Designing a nanobody against a mycobacterial helix-turn-helix protein

The target is a helix-turn-helix domain-containing protein from Mycobacteriaceae.

Target sequence: MTTPQRALLSIPEAIAELRISRTQLYRMRAQGRIRVLRLGHRVLVPYREIQRLIDEALAGTPSEAHGG

Starting nanobody binder, numbered sequentially along the chain: QVQLVETGGGSVQAGDSLTLSCAASERIDSIFLLGWYRQVPGKEREPVAALFIVSNGANYADSVEGRFTISRDNAKNTMYLRMSSLKPEDTAVYYCAAARIERSGRLYAYWGQGTQVTVSS

Modelled complex:
């Protein structure tokens, strides 16, 4: 995948983009499902990390259906 | 269950354009990503294009950048892949996909059945 329009996302931006809660993002980070970059005092989510998560899940193992 | 149905595949010649469509049977509010993937027999399925729902941010594989455009029509609950300047190397089965993140933090994906695109030189 080529570089997206935004290479790094703030935590609020990542939450919005993934359509998840802040608590859920923190849980995913703690589980090692998504990695973050510390740049000075800021914690950022690389867009490439999001693409890696997506590609690994979509290429290797389709997840089970989850109805609400 | 959500079902995704691809249409618009076919045989064309190098240099032609072709537009694929992916219709969803129902809307899922938690979908954050729509995408197109392709697979050549004997090779792994590879990403082609992805569209983030909230930002409308589009991402493309290097091999298709500048030639393919992903888009969607919310009124029709349909996603598109406009492919121009097609090359024989673009020959593959194309799959649409939609993804959401479950409460567990795991990614869940819905897949279409695939549509064949064949590009002759």
């Amino acid at each position: 995948m080529t570089t997206p329009q935004r290479a790094l996302l703030s935590i609020p931006e990542a939450i919005a983009e993934l359509r998840i809660s802040r608590t859920q993002l923190y849980r995913m980070r703690a589980q090692g499902r998504i990695r973050v970059l510390r740049l000075g005092h800021r914690v950022l989510v690389p867009y490439r990390e999001i693409q890696r998560l997506i590609d690994e899940a979509l290429a290797g193992t389709p997840s089970e259906a989850h109805g609400g | 269950q959500v079902q995704l149905v691809e249409t618009g595949g076919g045989s064309v010649q190098a240099g032609d354009s072709l537009t694929l469509s992916c219709a969803a049977s129902e809307r899922i509010d938690s979908i954050f990503l729509l995408g197109w993937y392709r697979q050549v027999p004997g090779k792994e399925r590879e990403p082609v294009a992805a569209l983030f729902i909230v930002s409308n941010g589009a991402n493309y594989a290097d091999s298709v950048e500048g030639r393919f455009t992903i888009s969607r029509d919310n009124a029709k609950n349909t996603m598109y892949l406009r492919m121009s300047s097609l090359k024989p190397e673009d020959t593959a089965v194309y799959y649409c996909a939609a993804a959401r993140i479950e409460r567990s933090g795991r990614l869940y994906a819905y897949w279409g059945q695939g549509t064949q695109v064949t590009v002759s030189s």

All the structures and binding outcomes here are computed predictions, and none has been measured.

Carrying Ala109Asp in CDR3, the binder forms a predicted complex that appears far less stable than the starting design's. Ala109 only grazes the target's Leu58, and with aspartate the binder cannot be placed reliably. A carboxylate is costly to pull out of water, so it probably suits this nonpolar neighbor poorly. The starting design remains the baseline, the best design so far.

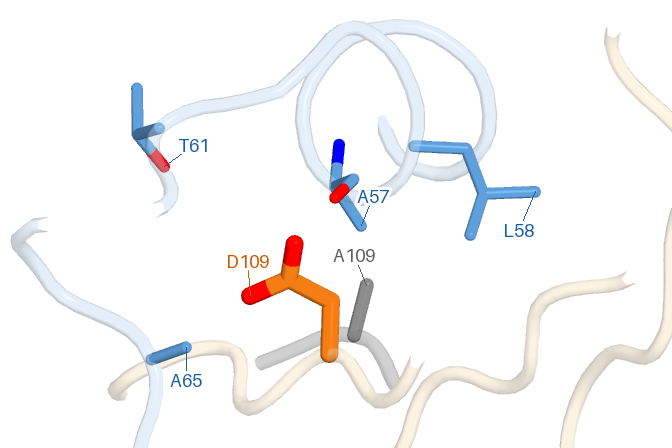
Ala109Asp is shown near the target's Ala57, Leu58 and Thr61, with the old side chain gray, the new one orange and target residues blue. Throughout, dashed lines are the polar contacts of just the one model drawn; the description keeps to bonds found in a majority of the models.

In our computational screen, the CDR2 mutation Val54Leu is predicted to weaken binding. The binder's valine rests against the target's Ala16 and Arg19, whereas the leucine design has no dependable binding arrangement. Both side chains are hydrophobic, so size or shape is the likelier problem. Valine stays.

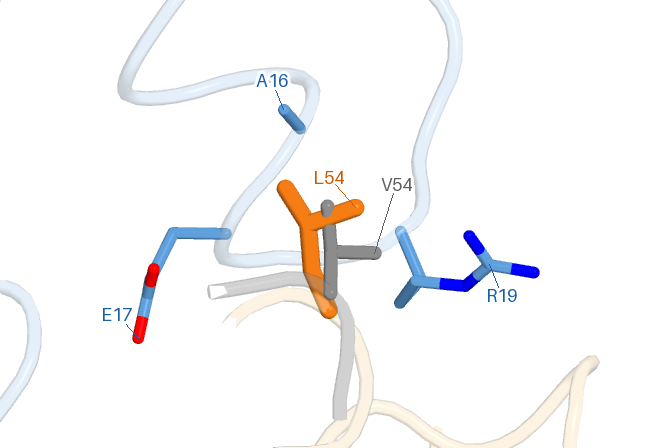
Val54Leu is shown with the target's Ala16, Glu17 and Arg19.

Next comes Leu107Ala in CDR3. Predicted binding is greatly enhanced by it. Leucine lies against the target's Ile54 and Ala57, while alanine meets Leu53 and Ala57. The binder's Ala109 also reaches Ala57, although its Arg103 loses a backbone hydrogen bond to the target's Arg27. The smaller side chain may let the loop settle more comfortably against this helix. This design becomes the baseline.

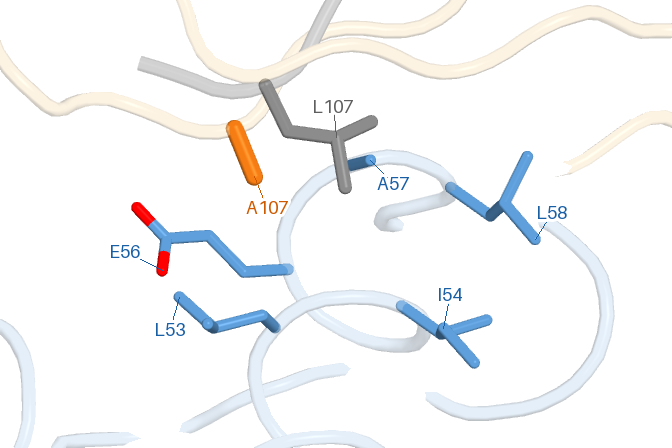
Leu107Ala is shown with the target's Leu53, Ile54 and Ala57.

Introducing Phe52Leu in CDR2, with Ser104Gly and Gly105Ala in CDR3, sharply lowers the binder's predicted affinity. Phe52 covers the target's Glu17, Ile50 and Ile54, but leucine touches Glu17 and Tyr47, abandoning the isoleucines. Gly104 lacks serine's backbone hydrogen bond to the target's Gln31, while Ala105 makes firmer contact with its Met28 than glycine does. Lost hydrophobic coverage is a plausible cause, but the effects cannot be separated. None of these mutations is kept.

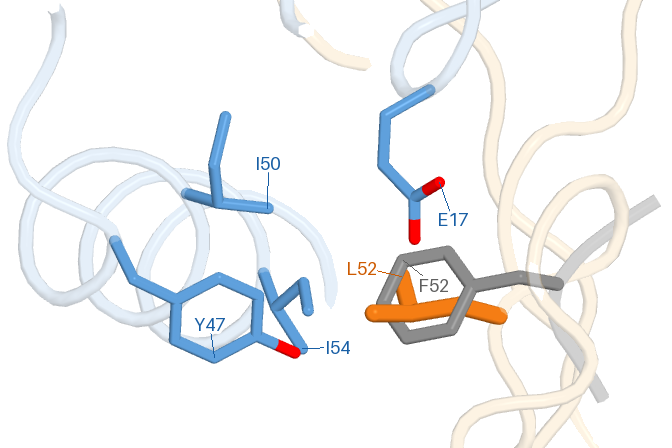
Phe52Leu is shown with the target's Glu17, Tyr47, Ile50 and Ile54.

Grafting Val54Ile onto the baseline loosens its modelled grip on the target. Isoleucine keeps valine's contacts with the target's Ala16 and Arg19, and farther away the binder's Arg106 slips off the target's Arg33. The local contacts do not explain the decline. Since leucine also fares worse, the site may have little room for anything larger than valine, which is retained.

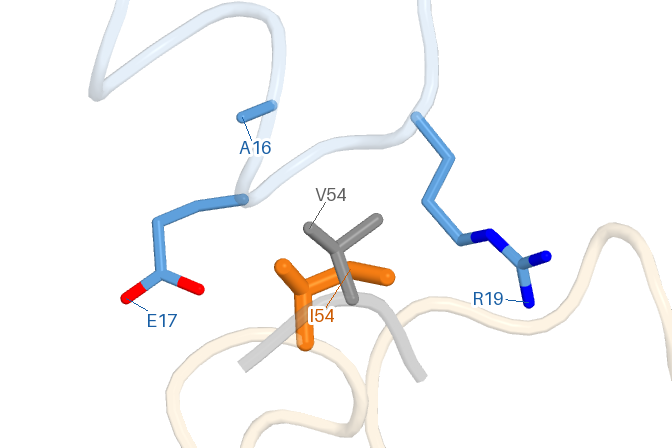
Val54Ile is shown with the target's Ala16, Glu17 and Arg19.

With Ser104Trp in CDR3, the modelled complex appears less stable than the baseline. The backbone hydrogen bond at this position moves from the target's Gln31 to its Arg33, and the large indole ring finds no surface to lie against. Tryptophan may therefore add exposed bulk with nothing in return. Serine stays.

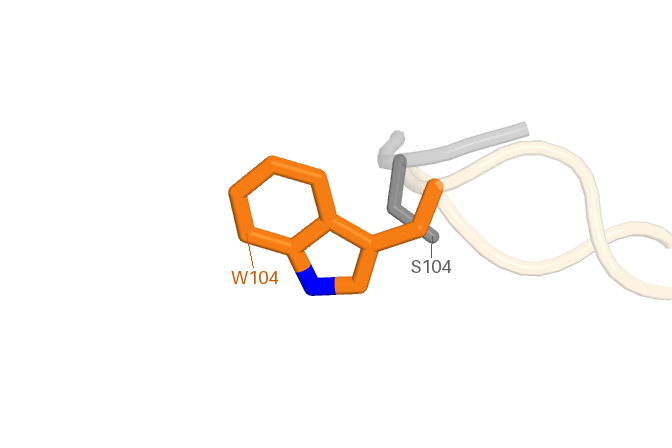
Ser104Trp is shown with no target residue close enough to be drawn.

Our screen predicts that Ile31Ser in CDR1, combined with Ser104Thr and Tyr108Met in CDR3, weakens binding greatly. In the baseline, the backbones of Ile31 and Ser104 hydrogen-bond to the target's Arg19 and Gln31 respectively, and Tyr108 just brushes its Ala57. The new design cannot be positioned with confidence, so there are no trustworthy contacts to compare and no single mutation to blame. The baseline is unchanged.

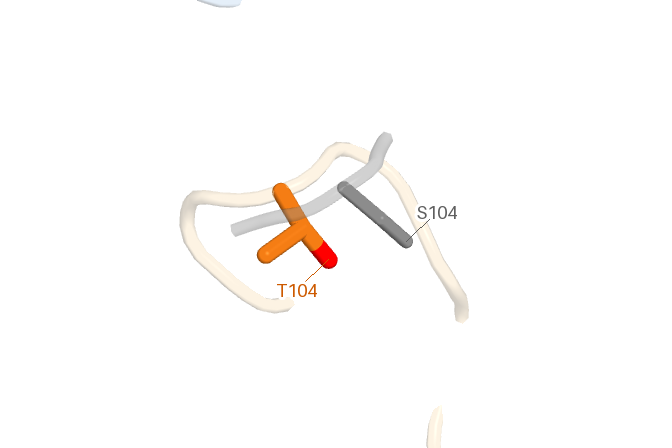
Ser104Thr is shown with no target residue near enough to appear.

Here Ala107Ser is examined in CDR3. Predicted binding is essentially unaffected. Serine preserves alanine's contacts with the target's Leu53 and Ala57 and adds hydrogen bonds to their backbones. New hydrogen bonds need not bring a net gain, because a hydroxyl gives up bonds to water to make them. Small size seems to be what counts here, and alanine is kept.

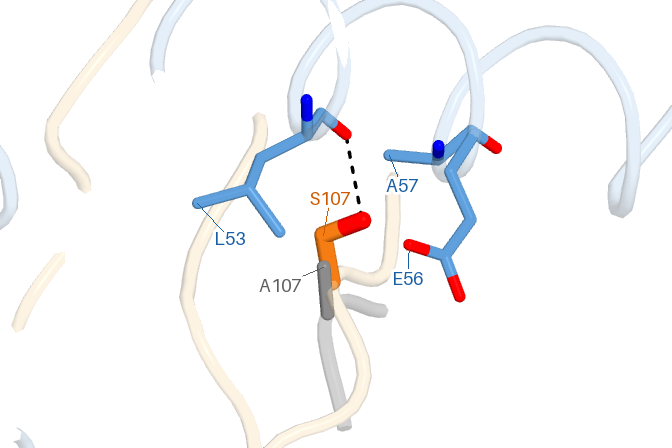
Ala107Ser is shown with the target's Leu53, Glu56 and Ala57.

Introducing Phe32Ala and Leu33Tyr in CDR1, along with Arg103Ser in CDR3, greatly lowers predicted affinity. Phe32 spans the target's Leu18, Arg19 and Ile54, while alanine reaches only Leu18. Tyr33 adds the target's Leu58 to leucine's contact with Ile54, and Ser103 retains arginine's backbone hydrogen bond to the target's Gln24. Nearby, the binder's Ile31 and Val54 let go of Arg19, and its Ser55 loses a hydrogen bond to the target's Glu17. Removing the phenyl ring may unsettle this whole region, though this design cannot isolate that effect. The baseline stands.

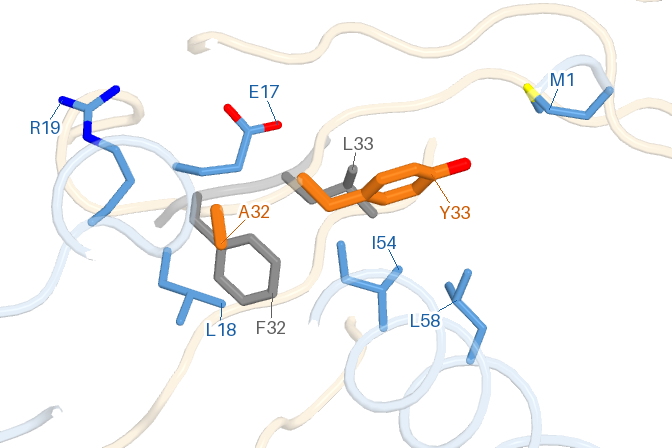
Phe32Ala and Leu33Tyr are shown with the target's Leu18, Arg19, Ile54 and Leu58.

Grafting Leu33Tyr alone onto the baseline improves its predicted grip. Tyrosine, like leucine, sits against the target's Ile54. Elsewhere, the binder's Val54 gains contact with the target's Glu17, and its Ala107 loses contact with Ala57. The ring may cover Ile54 better, but the contacts offer no clear explanation. The previous design's decline therefore probably comes from its other mutations or their combination. Tyr33 joins Ala107 in the new baseline.

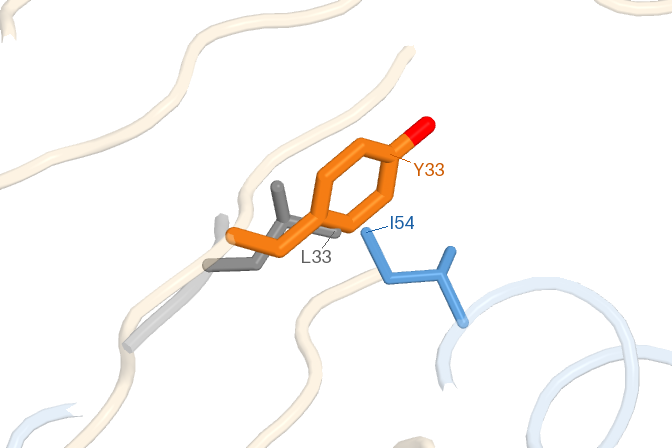
Leu33Tyr is shown with the target's Ile54.

Carrying Ser30Asn in CDR1, Phe52Ser in CDR2 and Ile101Thr in CDR3, the binder forms a modelled complex that appears much less stable than the baseline. Position 30 stays at the fringe of the interface. Ser52 trades the ring's contacts with the target's Glu17, Tyr47 and Ile54 for a hydrogen bond to Glu17, while the binder's Ser55 loses one to that residue. Thr101 keeps the target's Ile20 and bonds to the backbone of Leu18, but gives up isoleucine's nonpolar contacts with Leu18 and Met28. Polar bonds seem a poor exchange for this hydrophobic coverage, although the individual costs are unknown. None of the mutations is carried forward.

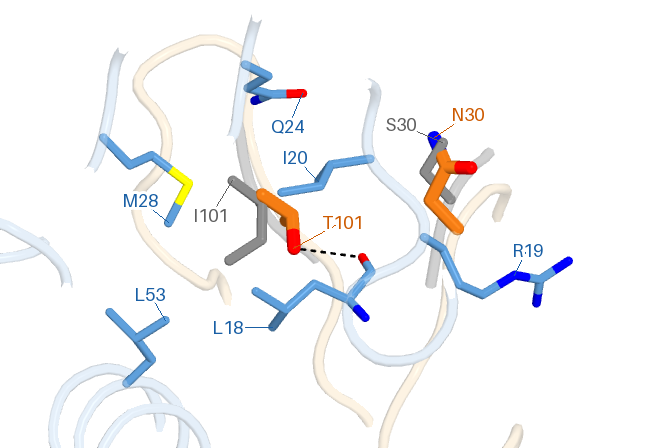
Ile101Thr and Ser30Asn are shown with the target's Leu18, Arg19, Ile20 and Met28.

In the computational screen, the CDR3 mutations Arg103Phe, Tyr108Arg and Ala109Ile are together predicted to strengthen binding. Phe103 keeps the backbone hydrogen bond to the target's Gln24 and now leans on its Arg27. Arg108 makes no lasting contact, where tyrosine skims the target's Ala57. Ile109 meets Ala57 and Leu58 as alanine does, with more nonpolar surface to offer. The binder's Phe52 also exchanges the target's Glu17 for Ile50, and its Ser104 gains a backbone bond to the target's Arg33. Better hydrophobic contact could explain the gain, but no one mutation can take the credit. All three enter the baseline.

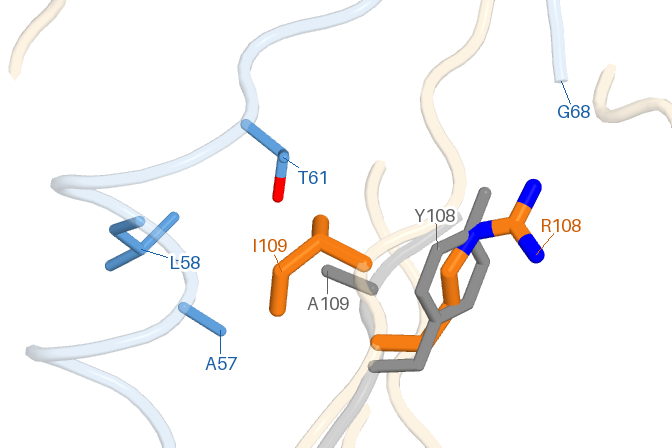
Ala109Ile and Tyr108Arg are shown with the target's Ala57, Leu58 and Thr61.

The next design tests Ile31Phe in CDR1. Predicted binding is diminished by it. Isoleucine's backbone hydrogen-bonds to the target's Arg19, but phenylalanine is left only faintly in touch, and the binder's Val54 loses Arg19 too. A side chain can matter even when the contact belongs to the backbone, here perhaps by setting the loop's shape. Isoleucine stays.

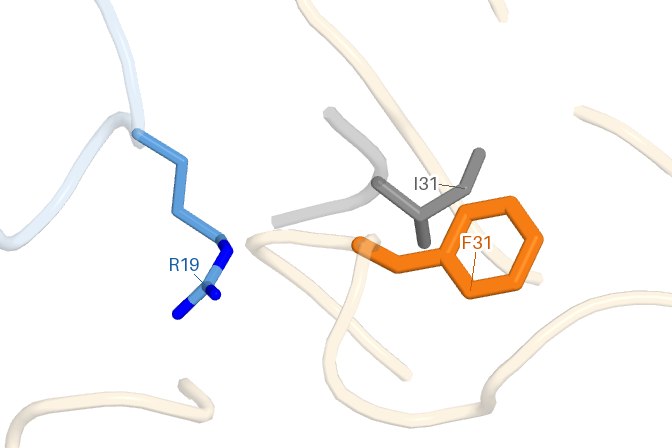
Ile31Phe is shown with the target's Arg19.

Introducing Ile101Phe into CDR3 lowers the binder's predicted affinity. The ring keeps isoleucine's contacts with the target's Leu18, Ile20 and Met28 and extends to Leu53, which the binder's Ala107 no longer touches. Phenylalanine may overfill this site and displace its neighbor, so reaching more of the target is no guarantee of a better fit. Ile101 is retained.

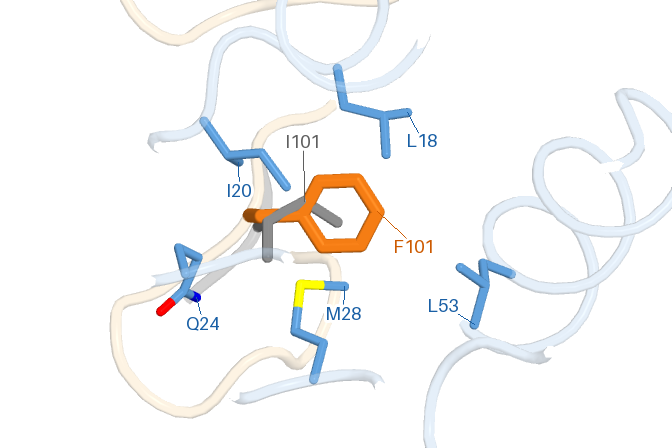
Ile101Phe is shown with the target's Leu18, Ile20, Met28 and Leu53.

Grafting the CDR2 mutation Asn59Leu onto the baseline leaves its predicted grip about the same. Asparagine touches the target's Met1 and Pro4, leucine touches Thr3 instead, and the binder's framework residue Pro47 loses Met1. These contacts lie on the target's N-terminal loop, which may be flexible enough to make them interchangeable. The baseline keeps asparagine.

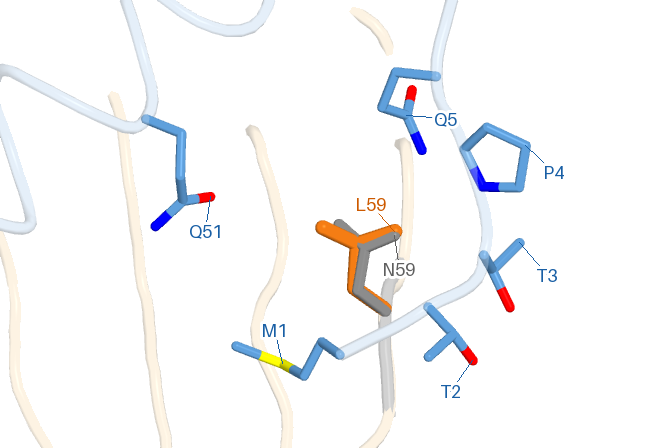
Asn59Leu is shown with the target's Met1, Thr3 and Pro4.

With Phe32Tyr in CDR1, the predicted complex appears less stable than the baseline. Tyrosine retains the target's Leu18, Arg19 and Ile54, and adds contact with Ile50 and a hydrogen bond to its backbone. The binder's Phe52 and Ser55 gain the target's Gln51 and Tyr47 respectively, but Phe52 leaves Ile54, and the binder's Asp29 loses its backbone bond to Arg19. Accommodating a hydroxyl in this largely nonpolar site may shift the surrounding loops unfavorably. Phenylalanine stays.

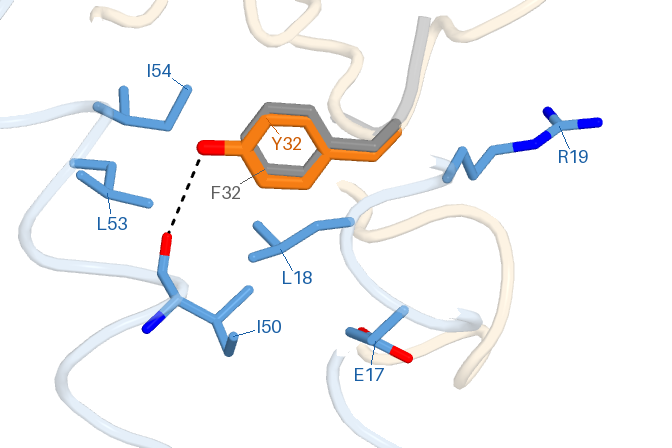
Phe32Tyr is shown with the target's Leu18, Arg19, Ile50 and Ile54.

Our screen predicts that Phe103Met in CDR3 leaves binding roughly unchanged. Methionine preserves the backbone hydrogen bond to the target's Gln24 but lacks the ring's contact with Arg27. That contact therefore seems dispensable, and it is unlikely to account for the earlier gain from the combined CDR3 mutations. Phe103 remains.

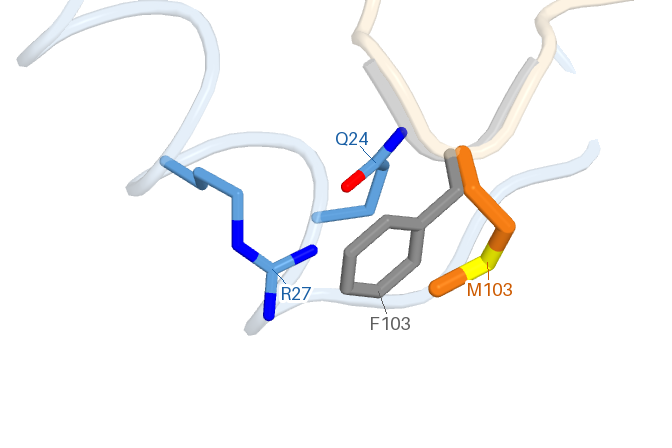
Phe103Met is shown with the target's Gln24 and Arg27.

The best design overall carries Leu33Tyr, Arg103Phe, Leu107Ala, Tyr108Arg and Ala109Ile. It is predicted to bind far better than the starting nanobody, and its interface is modelled with confidence.

Final sequence: QVQLVETGGGSVQAGDSLTLSCAASERIDSIFYLGWYRQVPGKEREPVAALFIVSNGANYADSVEGRFTISRDNAKNTMYLRMSSLKPEDTAVYYCAAARIEFSGRARIYWGQGTQVTVSS

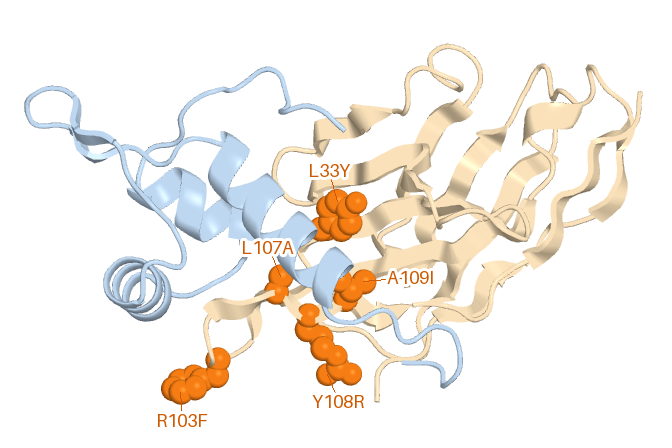
The whole final complex is shown with the target pale blue, the binder pale orange and the side chains that differ from the start as orange spheres.

The predictions favor a binder that covers this target's hydrophobic surface with closely fitted side chains. The binder's Phe32, Tyr33 and Phe52 gather around the target's Ile54, with Phe32 also reaching Leu18 and Phe52 reaching Tyr47 and Ile50. Position 32 does better without a hydroxyl, whereas position 33 prefers tyrosine to leucine. The binder's Ile101 suits the target's Leu18, Ile20 and Met28. Along the helix bearing the target's Leu53, Ala57 and Leu58, the models favor a small residue at binder position 107 and a nonpolar one at 109, with framework residues Tyr37 and Trp111 also covering Leu58.

Around this core, the favored design keeps backbone hydrogen bonds from its Asp29 and Ile31 to the target's Arg19 and from its Glu102 and Phe103 to Gln24, along with Ser55's bonds to the target's Glu17. Binder positions 59 and 103 tolerate the nonpolar alternatives tried singly. The predictions argue against aspartate at binder position 109 and against extra bulk at 31, 54, 101, 104 and 107. They also discourage shrinking Phe32, Phe52 or Ile101, although those changes are seen only alongside other mutations.